The surface that this 80-residue minibinder covers on a gammaproteobacterial acyltransferase centres on an alanine-rich helix. Its small side chains leave a shallow, nonpolar face, bordered by histidine and glutamate residues and by neighbouring strands and loops. All structures and binding effects described here are computed predictions, with no experimental measurement behind them.

Target sequence: MTDNSNQADTNQIIAFDGKHEAAAAALALVETAHREICFLGSEMDMVLLDHPSVIDCLKQLCINSRRTQIRILVDETQSSIINSHRLLPLIAKLTSSISVNILSEKQQRPKNIVMLVDHSGYLRCLNNQRYQGQANLHDPLTVRELKQQFEECWNHSTADVATRRLNL

Starting binder sequence: MKYRRLYRLLRKFRRLLLEKNLKTYAKFLSVAIDIYFGDSESKGELFEIFRRMIKFMKSNDDEKDKKFLDEMERDIDELE

Computed backbone of the complex, before any changes:
């Protein structure tokens, strides 16, 4: 019997184009999370992170395990506060699980939006303004490379005071 | 009625994606349905996502599937 096992469950790139496809890709990625999510961008993104279904997934992830670590690394948070980003109440209540840090102005980094899940999946905008980019739910080699870059930026960042003091 | 027909078409397409071992695309379609199905403001966006995925499948040069995909595309046009 001839077997097509060469086409078994394969690593597949989702090429998204536009905010609606990007939002669906972000949710598909976040739904695979078991423990860890990393986000890098200029702000807490309103297309990728503000959708109610994404917020619900992040909330459930934190409820399901106290060892969950969601790290958000951005240039600023004022725009998100002005826009009443739905993640803000979760950040304020789940301080042991969700951390928001501000990038150092001295540090060079790619400007592309990146989201990482566990050691397995990523979303990367190639064009931030158009929400054009790629996601892959299973590409651990690429995730490892992106994660090393994220960790270096994170280690030189500082905790965001504004999002921690909401509801104080 | 139209949403019930659309949902059935989306399930048929999802089944084709799984038969082709395109599990990631099937997941993406499932999520797109969850986000946009049943919302009259987002119906056009779901149709456009669906059409882009059909176009992707047609580029794979499978003659057996081309007729099925053409019929599905026609059915989508009738629903929109």
């Amino acid at each position: 019997m001839t077997d097509n096992s060469n086409q078994a469950d394969t690593n597949q790139i989702i090429a998204f184009d536009g905010k609606h496809e990007a939002a669906a890709a972000a949710l598909a990625l976040v739904e695979t999370a078991h423990r860890e999510i990393c986000f890098l961008g200029s702000e807490m993104d309103m297309v990728l992170l503000d959708h109610p279904s994404v917020i619900d997934c992040l909330k459930q992830l934190c409820i399901n395990s106290r060892r969950t670590q969601i790290r958000i690394l951005v240039d600023e948070t004022q725009s998100s506060i002005i826009n009443s980003h739905r993640l803000l109440p979760l950040i304020a209540k789940l301080t042991s699980s969700i951390s928001v840090n501000i990038l150092s102005e001295k540090q060079q980094r790619p400007k592309n939006i990146v989201m990482l899940v566990d050691h397995s999946g990523y979303l990367r905008c190639l064009n931030n303004q158009r929400y054009q980019g790629q996601a892959n739910l299973h590409d651990p080699l690429t995730v490892r490379e992106l994660k090393q870059q994220f960790e270096e930026c994170w280690n030189h960042s500082t905790a965001d005071v504004a999002t921690r003091r909401l509801n104080l | 009625m139209k949403y019930r027909r659309l949902y059935r078409l989306l399930r048929k397409f999802r089944r084709l994606l799984l038969e082709k071992n395109l599990k990631t695309y099937a997941k993406f379609l499932s999520v797109a349905i969850d986000i946009y199905f049943g919302d009259s403001e987002s119906k056009g966006e779901l149709f456009e996502i669906f059409r882009r995925m059909i176009k992707f499948m047609k580029s794979n040069d499978d003659e057996k599937d081309k007729k099925f995909l053409d019929e599905m595309e026609r059915d989508i046009d009738e629903l929109e």

The binder lays helix 2 across this face, while the preceding loop meets target Q12 and helix 3 reaches target H20 and E21. Each round mutates the running best, initially the starting design.

Round 1 tests F28N+A32S. Binder F28 rests against target I14, E21, A24 and A25, while binder A32 only grazes target A24. The pair underperforms badly in silico, and no reliable complex emerges. Losing the aromatic cover over a nonpolar patch is a plausible cause, although the serine may contribute.

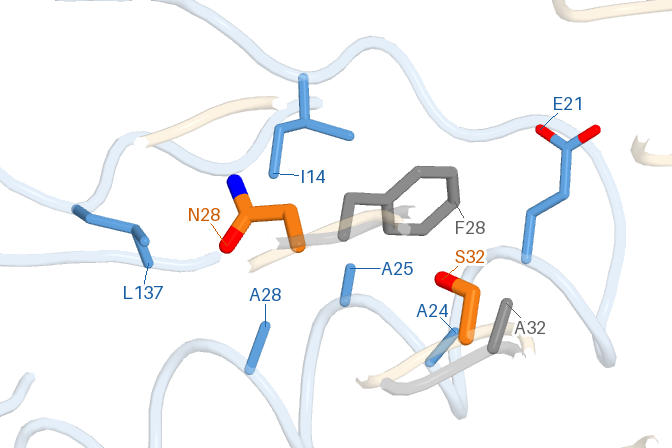
F28N+A32S overlaid on the earlier pose near target I14, E21, A24 and A25, with old side chains gray, new ones orange and target residues blue. These views use one predicted model apiece and draw its polar contacts as dashes; the discussion ignores those that don't recur across predictions.

Round 2 makes Y36Q, replacing a tyrosine that touches target H20 and hydrogen-bonds to its backbone. The variant is a far poorer predicted binder, with an uncertain placement. Glutamine can form hydrogen bonds, but probably lacks the ring's reach and packing surface.

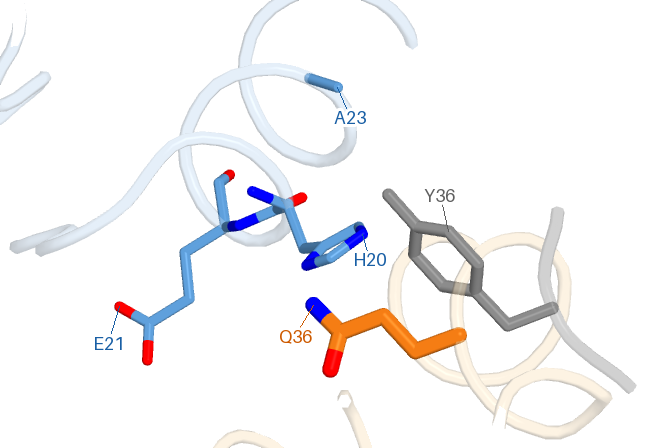
Y36Q beside target H20, E21 and A23.

In round 3, L22Q+K27F changes a leucine touching target Q12 and a lysine that lies against target A28 and forms a salt bridge with target E31. This is expected to hurt binding greatly. No dependable pose is found, and the lost charge pair, the added bulk and the altered loop are all possible causes.

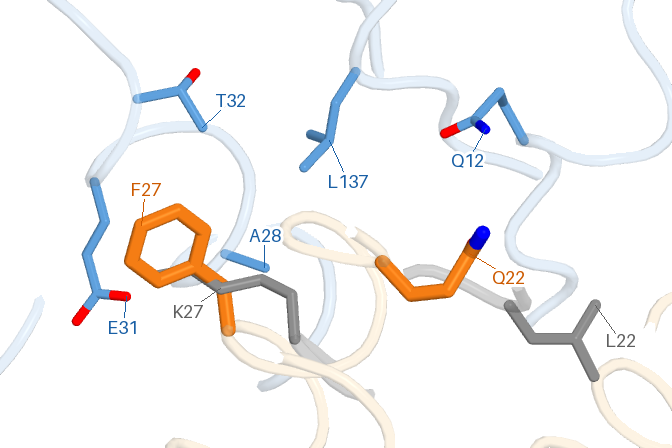
L22Q+K27F with target Q12, A28, E31 and L137.

Round 4 introduces K23R, where the binder's lysine contacts target D9. The variant underperforms in silico and cannot be placed with confidence. Since the charge is preserved, arginine's shape may matter, but the contacts offer no clear explanation.

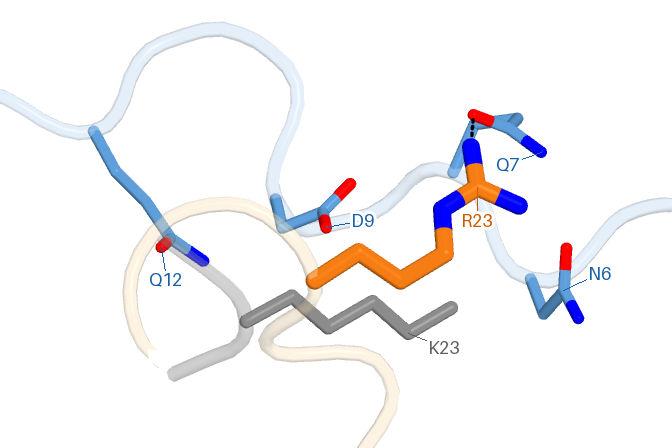
K23R near target N6, Q7, D9 and Q12.

Round 5 returns to the tyrosine against target H20 with Y36E. Predicted binding is much poorer, and the geometry is unresolved. As with glutamine, a flexible polar side chain seems a weak substitute for the ring.

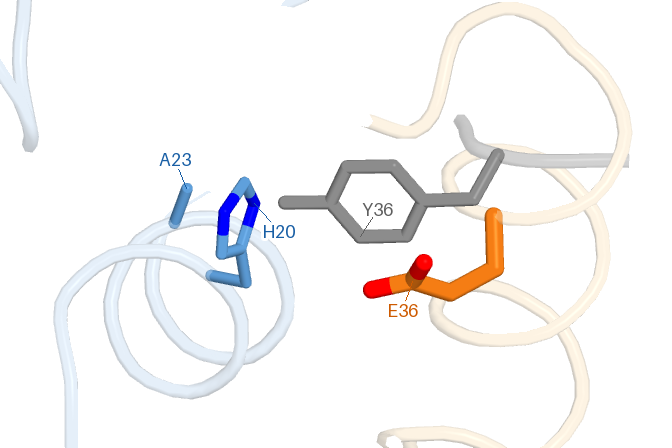
Y36E beside target H20 and A23.

Round 6 combines T24L+I49N. Binder T24 contacts target Q12, I14 and L137, with a backbone hydrogen bond to that glutamine, and binder I49 touches target E21. The combination underperforms severely in silico, leaving no trustworthy pose. Leucine may crowd its site, or asparagine may give up useful packing.

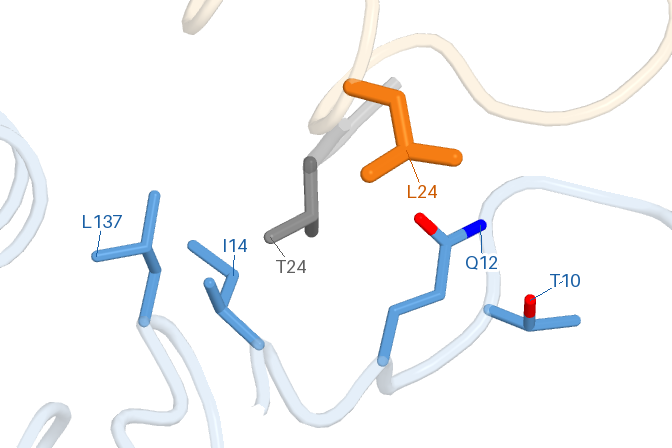
T24L overlaid on the earlier pose, among target Q12, I14 and L137.

Round 7 tries Y36L, again removing the ring and hydroxyl that meet target H20. The mutation is expected to hurt, though less than glutamine or glutamate here. Its pose is also uncertain, but the series suggests that nonpolar bulk replaces part of what tyrosine supplies.

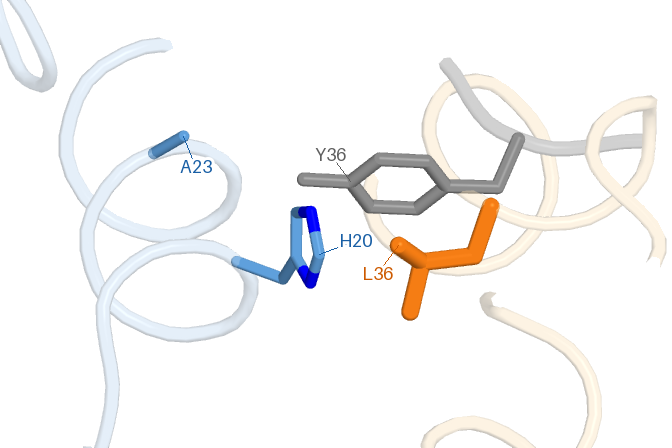
Y36L beside target H20 and A23.

In round 8, L22N+V31F alters the loop contact with target Q12 and a valine seated on target A24, L27 and A28. The result is a far poorer predicted binder with no well-defined complex. Phenylalanine may be too large where the helices meet, although its effect cannot be separated from the loop mutation.

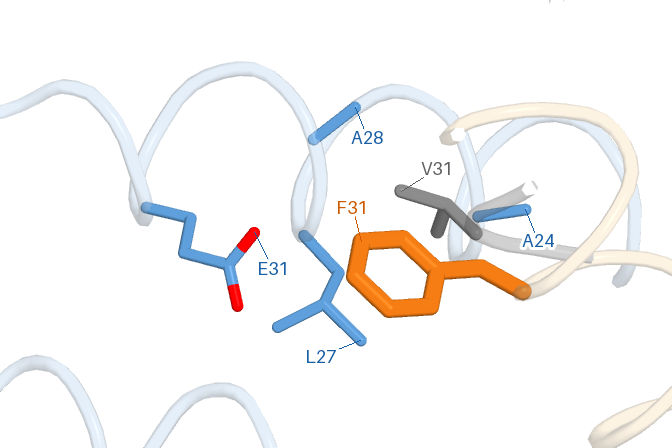
V31F facing target A24, L27, A28 and E31.

Round 9 makes F28K+R52T. Binder F28 covers the patch around target I14 and A25, while binder R52 forms a salt bridge with target E21 and a hydrogen bond to the backbone of target A15. The variant underperforms by a wide margin in silico and has no convincing placement. Burying a charge and removing the arginine's polar contacts could each be costly.

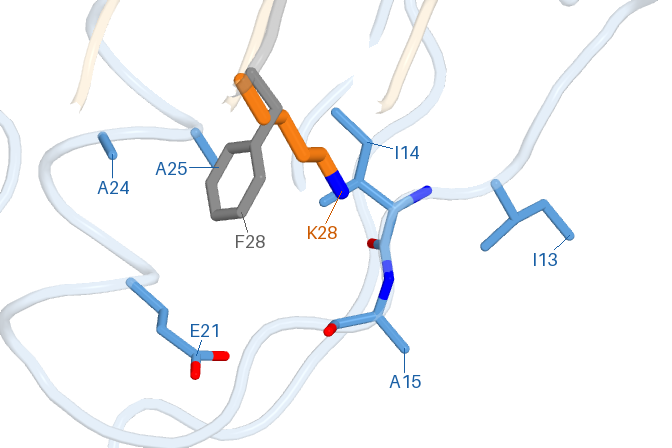
F28K overlaid on the earlier pose, near target I14, E21, A24 and A25.

Round 10 tests L22I+R52L, changing the leucine on target Q12 and the arginine paired with target E21. A large loss of binding is expected, and the pose is again unreliable. Leucine cannot make the salt bridge, a likely liability, but neither mutation is tested alone.

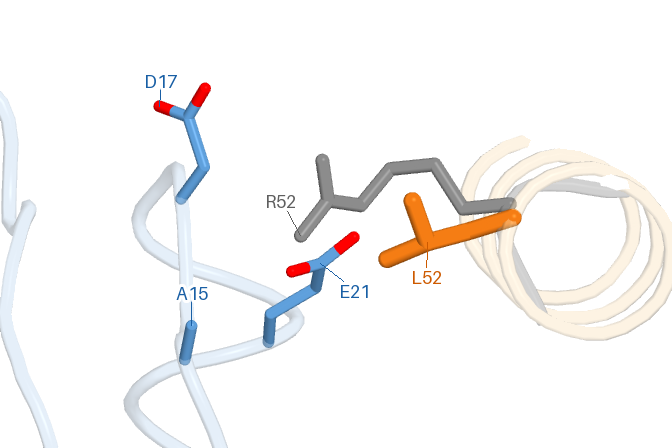
R52L overlaid on the earlier pose, near target A15, D17 and E21.

Round 11 makes V31A, shortening the valine on target A24, L27 and A28. It outperforms the starting design in silico and becomes the running best. Alanine keeps all three partners, while binder K27, D34 and I35 gain contacts with target L137, L27 and A23, respectively. Binder K27 loses its contact with target A28 and its salt bridge to target E31, and binder Y36 loses its hydrogen bond. The smaller residue probably lets the helices settle into a fit that outweighs these losses.

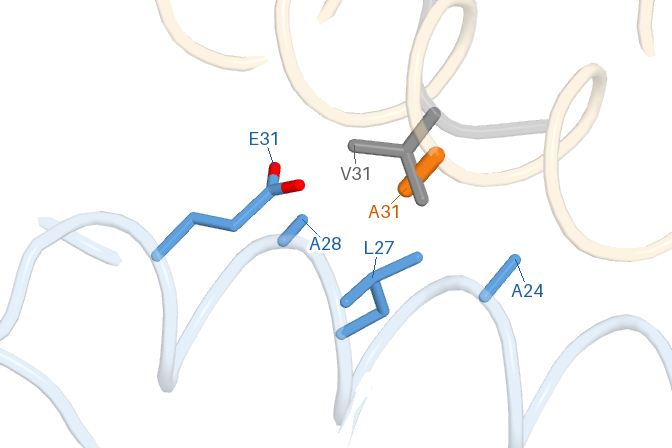
V31A facing target A24, L27, A28 and E31.

Round 12 adds Y25L+A32W. Binder Y25 leans on target Q12 and hydrogen-bonds to the backbone of target I13, whereas binder A32 scarcely reaches target A24. The variant is a much poorer predicted binder, without a credible pose. Leucine lacks the hydroxyl, and tryptophan may wedge the helices apart.

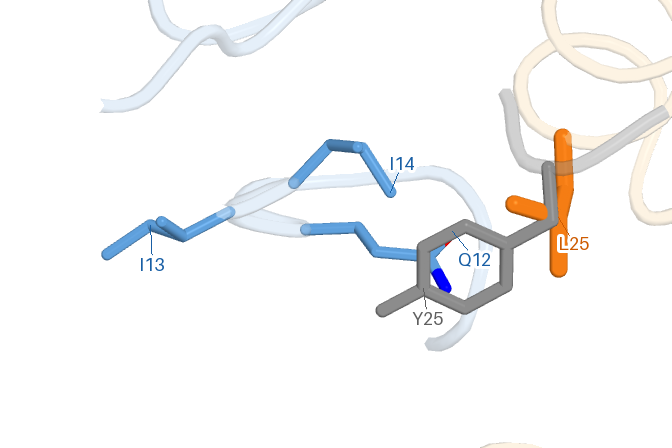
Y25L beside target Q12, I13 and I14.

Round 13 introduces T24N+L46Y. The threonine sits among target Q12, I14 and L137, and the leucine has no consistent target contact. The pair is expected to help and is carried forward. Binder N24 retains the threonine's contacts and adds hydrogen bonds to target N136 and the backbone of target Q12, while binder Y46 reaches target H20. Binder Y25, K27 and F28 gain contacts with target I14, T32 and E21, respectively, as binder K23 leaves target D9 and binder D34 leaves target L27. Both the new hydrogen bonds and the aromatic contact may contribute.

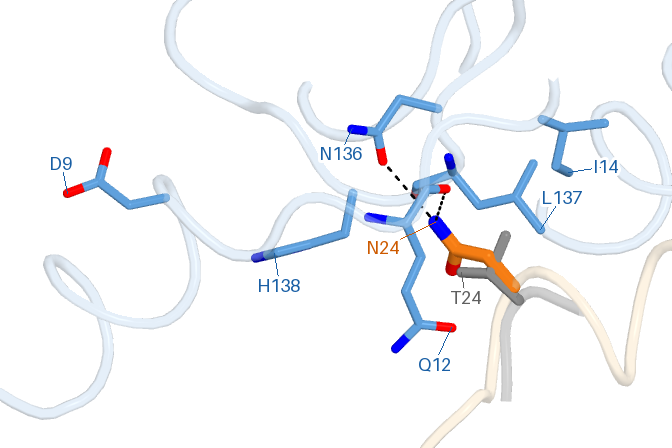
T24N among target Q12, I14, N136 and L137.

In round 14, N24D+E45Q changes that hydrogen-bonding asparagine and a glutamate touching target H20. It underperforms the running best in silico. Binder D24 bonds to target H138 but loses target I14 and the bonds to target N136 and the Q12 backbone, perhaps because aspartate's side chain cannot donate hydrogen bonds. New bonds from binder Q45 to target H20 and from binder R52 to the target A15 backbone apparently do not compensate.

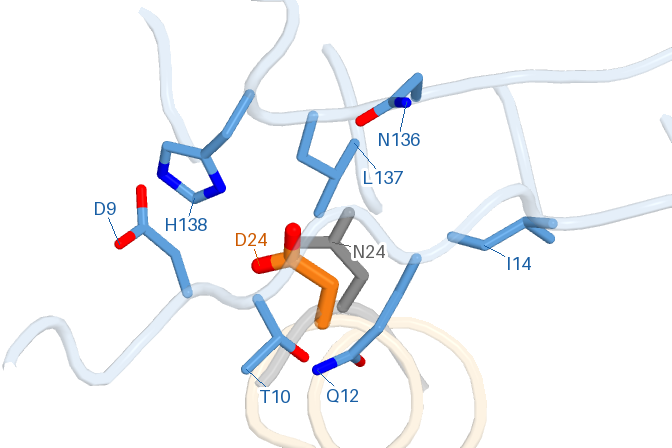
N24D among target Q12, N136, L137 and H138.

Round 15 makes I49M, at an isoleucine now touching both target H20 and E21. The variant is a poorer predicted binder. Methionine retains only the glutamate contact, suggesting that the branched side chain fills this space better.

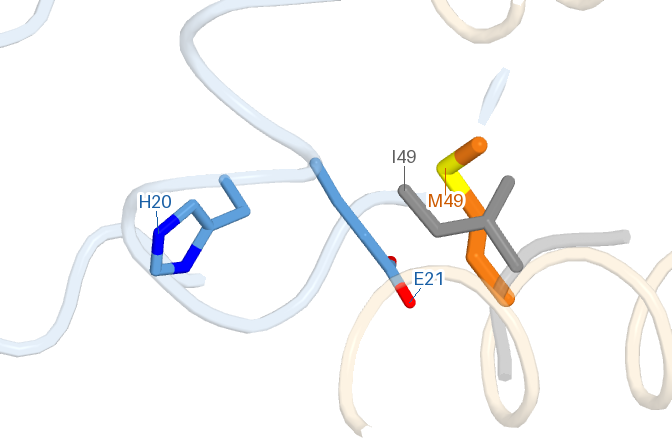
I49M beside target H20 and E21.

Round 16 tests F28Y+N60K. The phenylalanine covers target I14, E21, A24 and A25, while the asparagine makes no lasting target contact. This is a better predicted binder and becomes the running best. Binder Y28 keeps all those partners except target E21, and binder K60 makes no steady contact either. Binder N24 also loses target I14, and binder A31 loses target A24. Location makes the tyrosine the likelier contributor, but it is not isolated, and the contacts do not explain the gain.

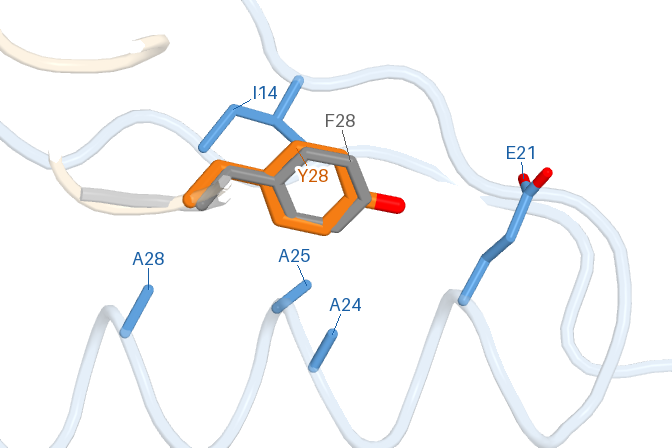
F28Y over target I14, E21, A24 and A25.

Round 17 makes D39E+S42E in a binder loop, where the aspartate brushes target H51 and the serine hydrogen-bonds to target H20. The pair is expected to hurt. Each glutamate nevertheless hydrogen-bonds to the corresponding histidine, so contacts alone do not account for the result. Ordering longer, charged side chains may cost more than it returns.

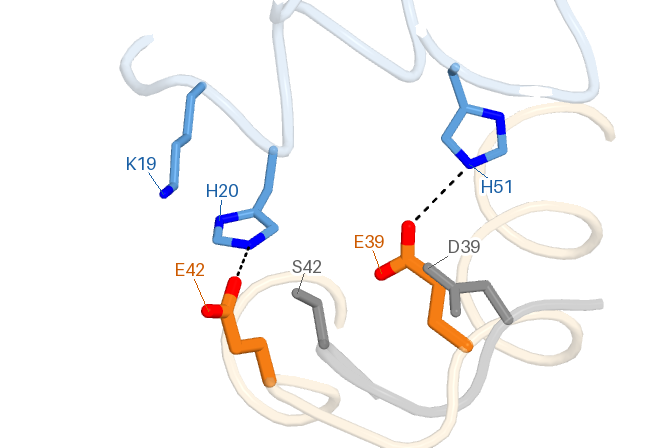
D39E+S42E near target K19, H20 and H51.

Round 18 applies Y46Q to the tyrosine resting on target H20. It underperforms heavily in silico. Glutamine still touches the histidine, and some packing is gained elsewhere, which suggests that the aromatic ring itself matters here.

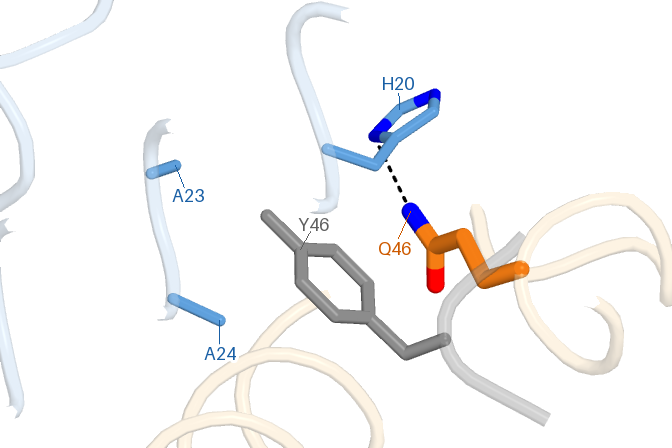
Y46Q beside target H20, A23 and A24.

The best design overall is that of round 16, carrying T24N+F28Y+V31A+L46Y+N60K. It is a far better predicted binder than the start, with a confidently modelled interface.

Final binder sequence: MKYRRLYRLLRKFRRLLLEKNLKNYAKYLSAAIDIYFGDSESKGEYFEIFRRMIKFMKSKDDEKDKKFLDEMERDIDELE

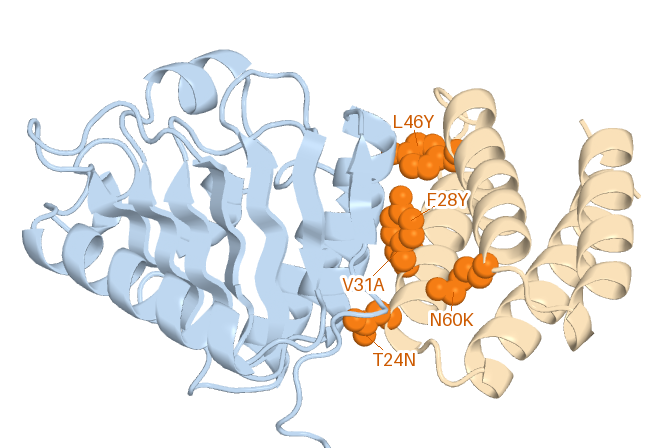
The final complex, with the target pale blue, the binder pale orange and side chains that differ from the start as orange spheres.

For this target, the predictions favor a close, largely nonpolar fit to the alanine-rich helix: an aromatic ring at binder position 28, a small residue at 31, and the retained isoleucine at 35. At one edge they favor asparagine at binder position 24, bonding to target Q12 and N136, alongside binder Y25 at the target I13 backbone. At the other, around target H20 and E21, they favor binder Y46, a branched I49, a short S42 and a positively charged R52, though the evidence for these last two, as for positions 24, 25 and 28, comes from paired mutations. Tyrosine is also preferred at binder position 36 in the starting design, despite making no steady contact in the final one. The predictions argue against replacing interface aromatics with flexible polar residues and, more tentatively, against bulk at binder positions 31 and 32 or added negative charge at 24 and 42.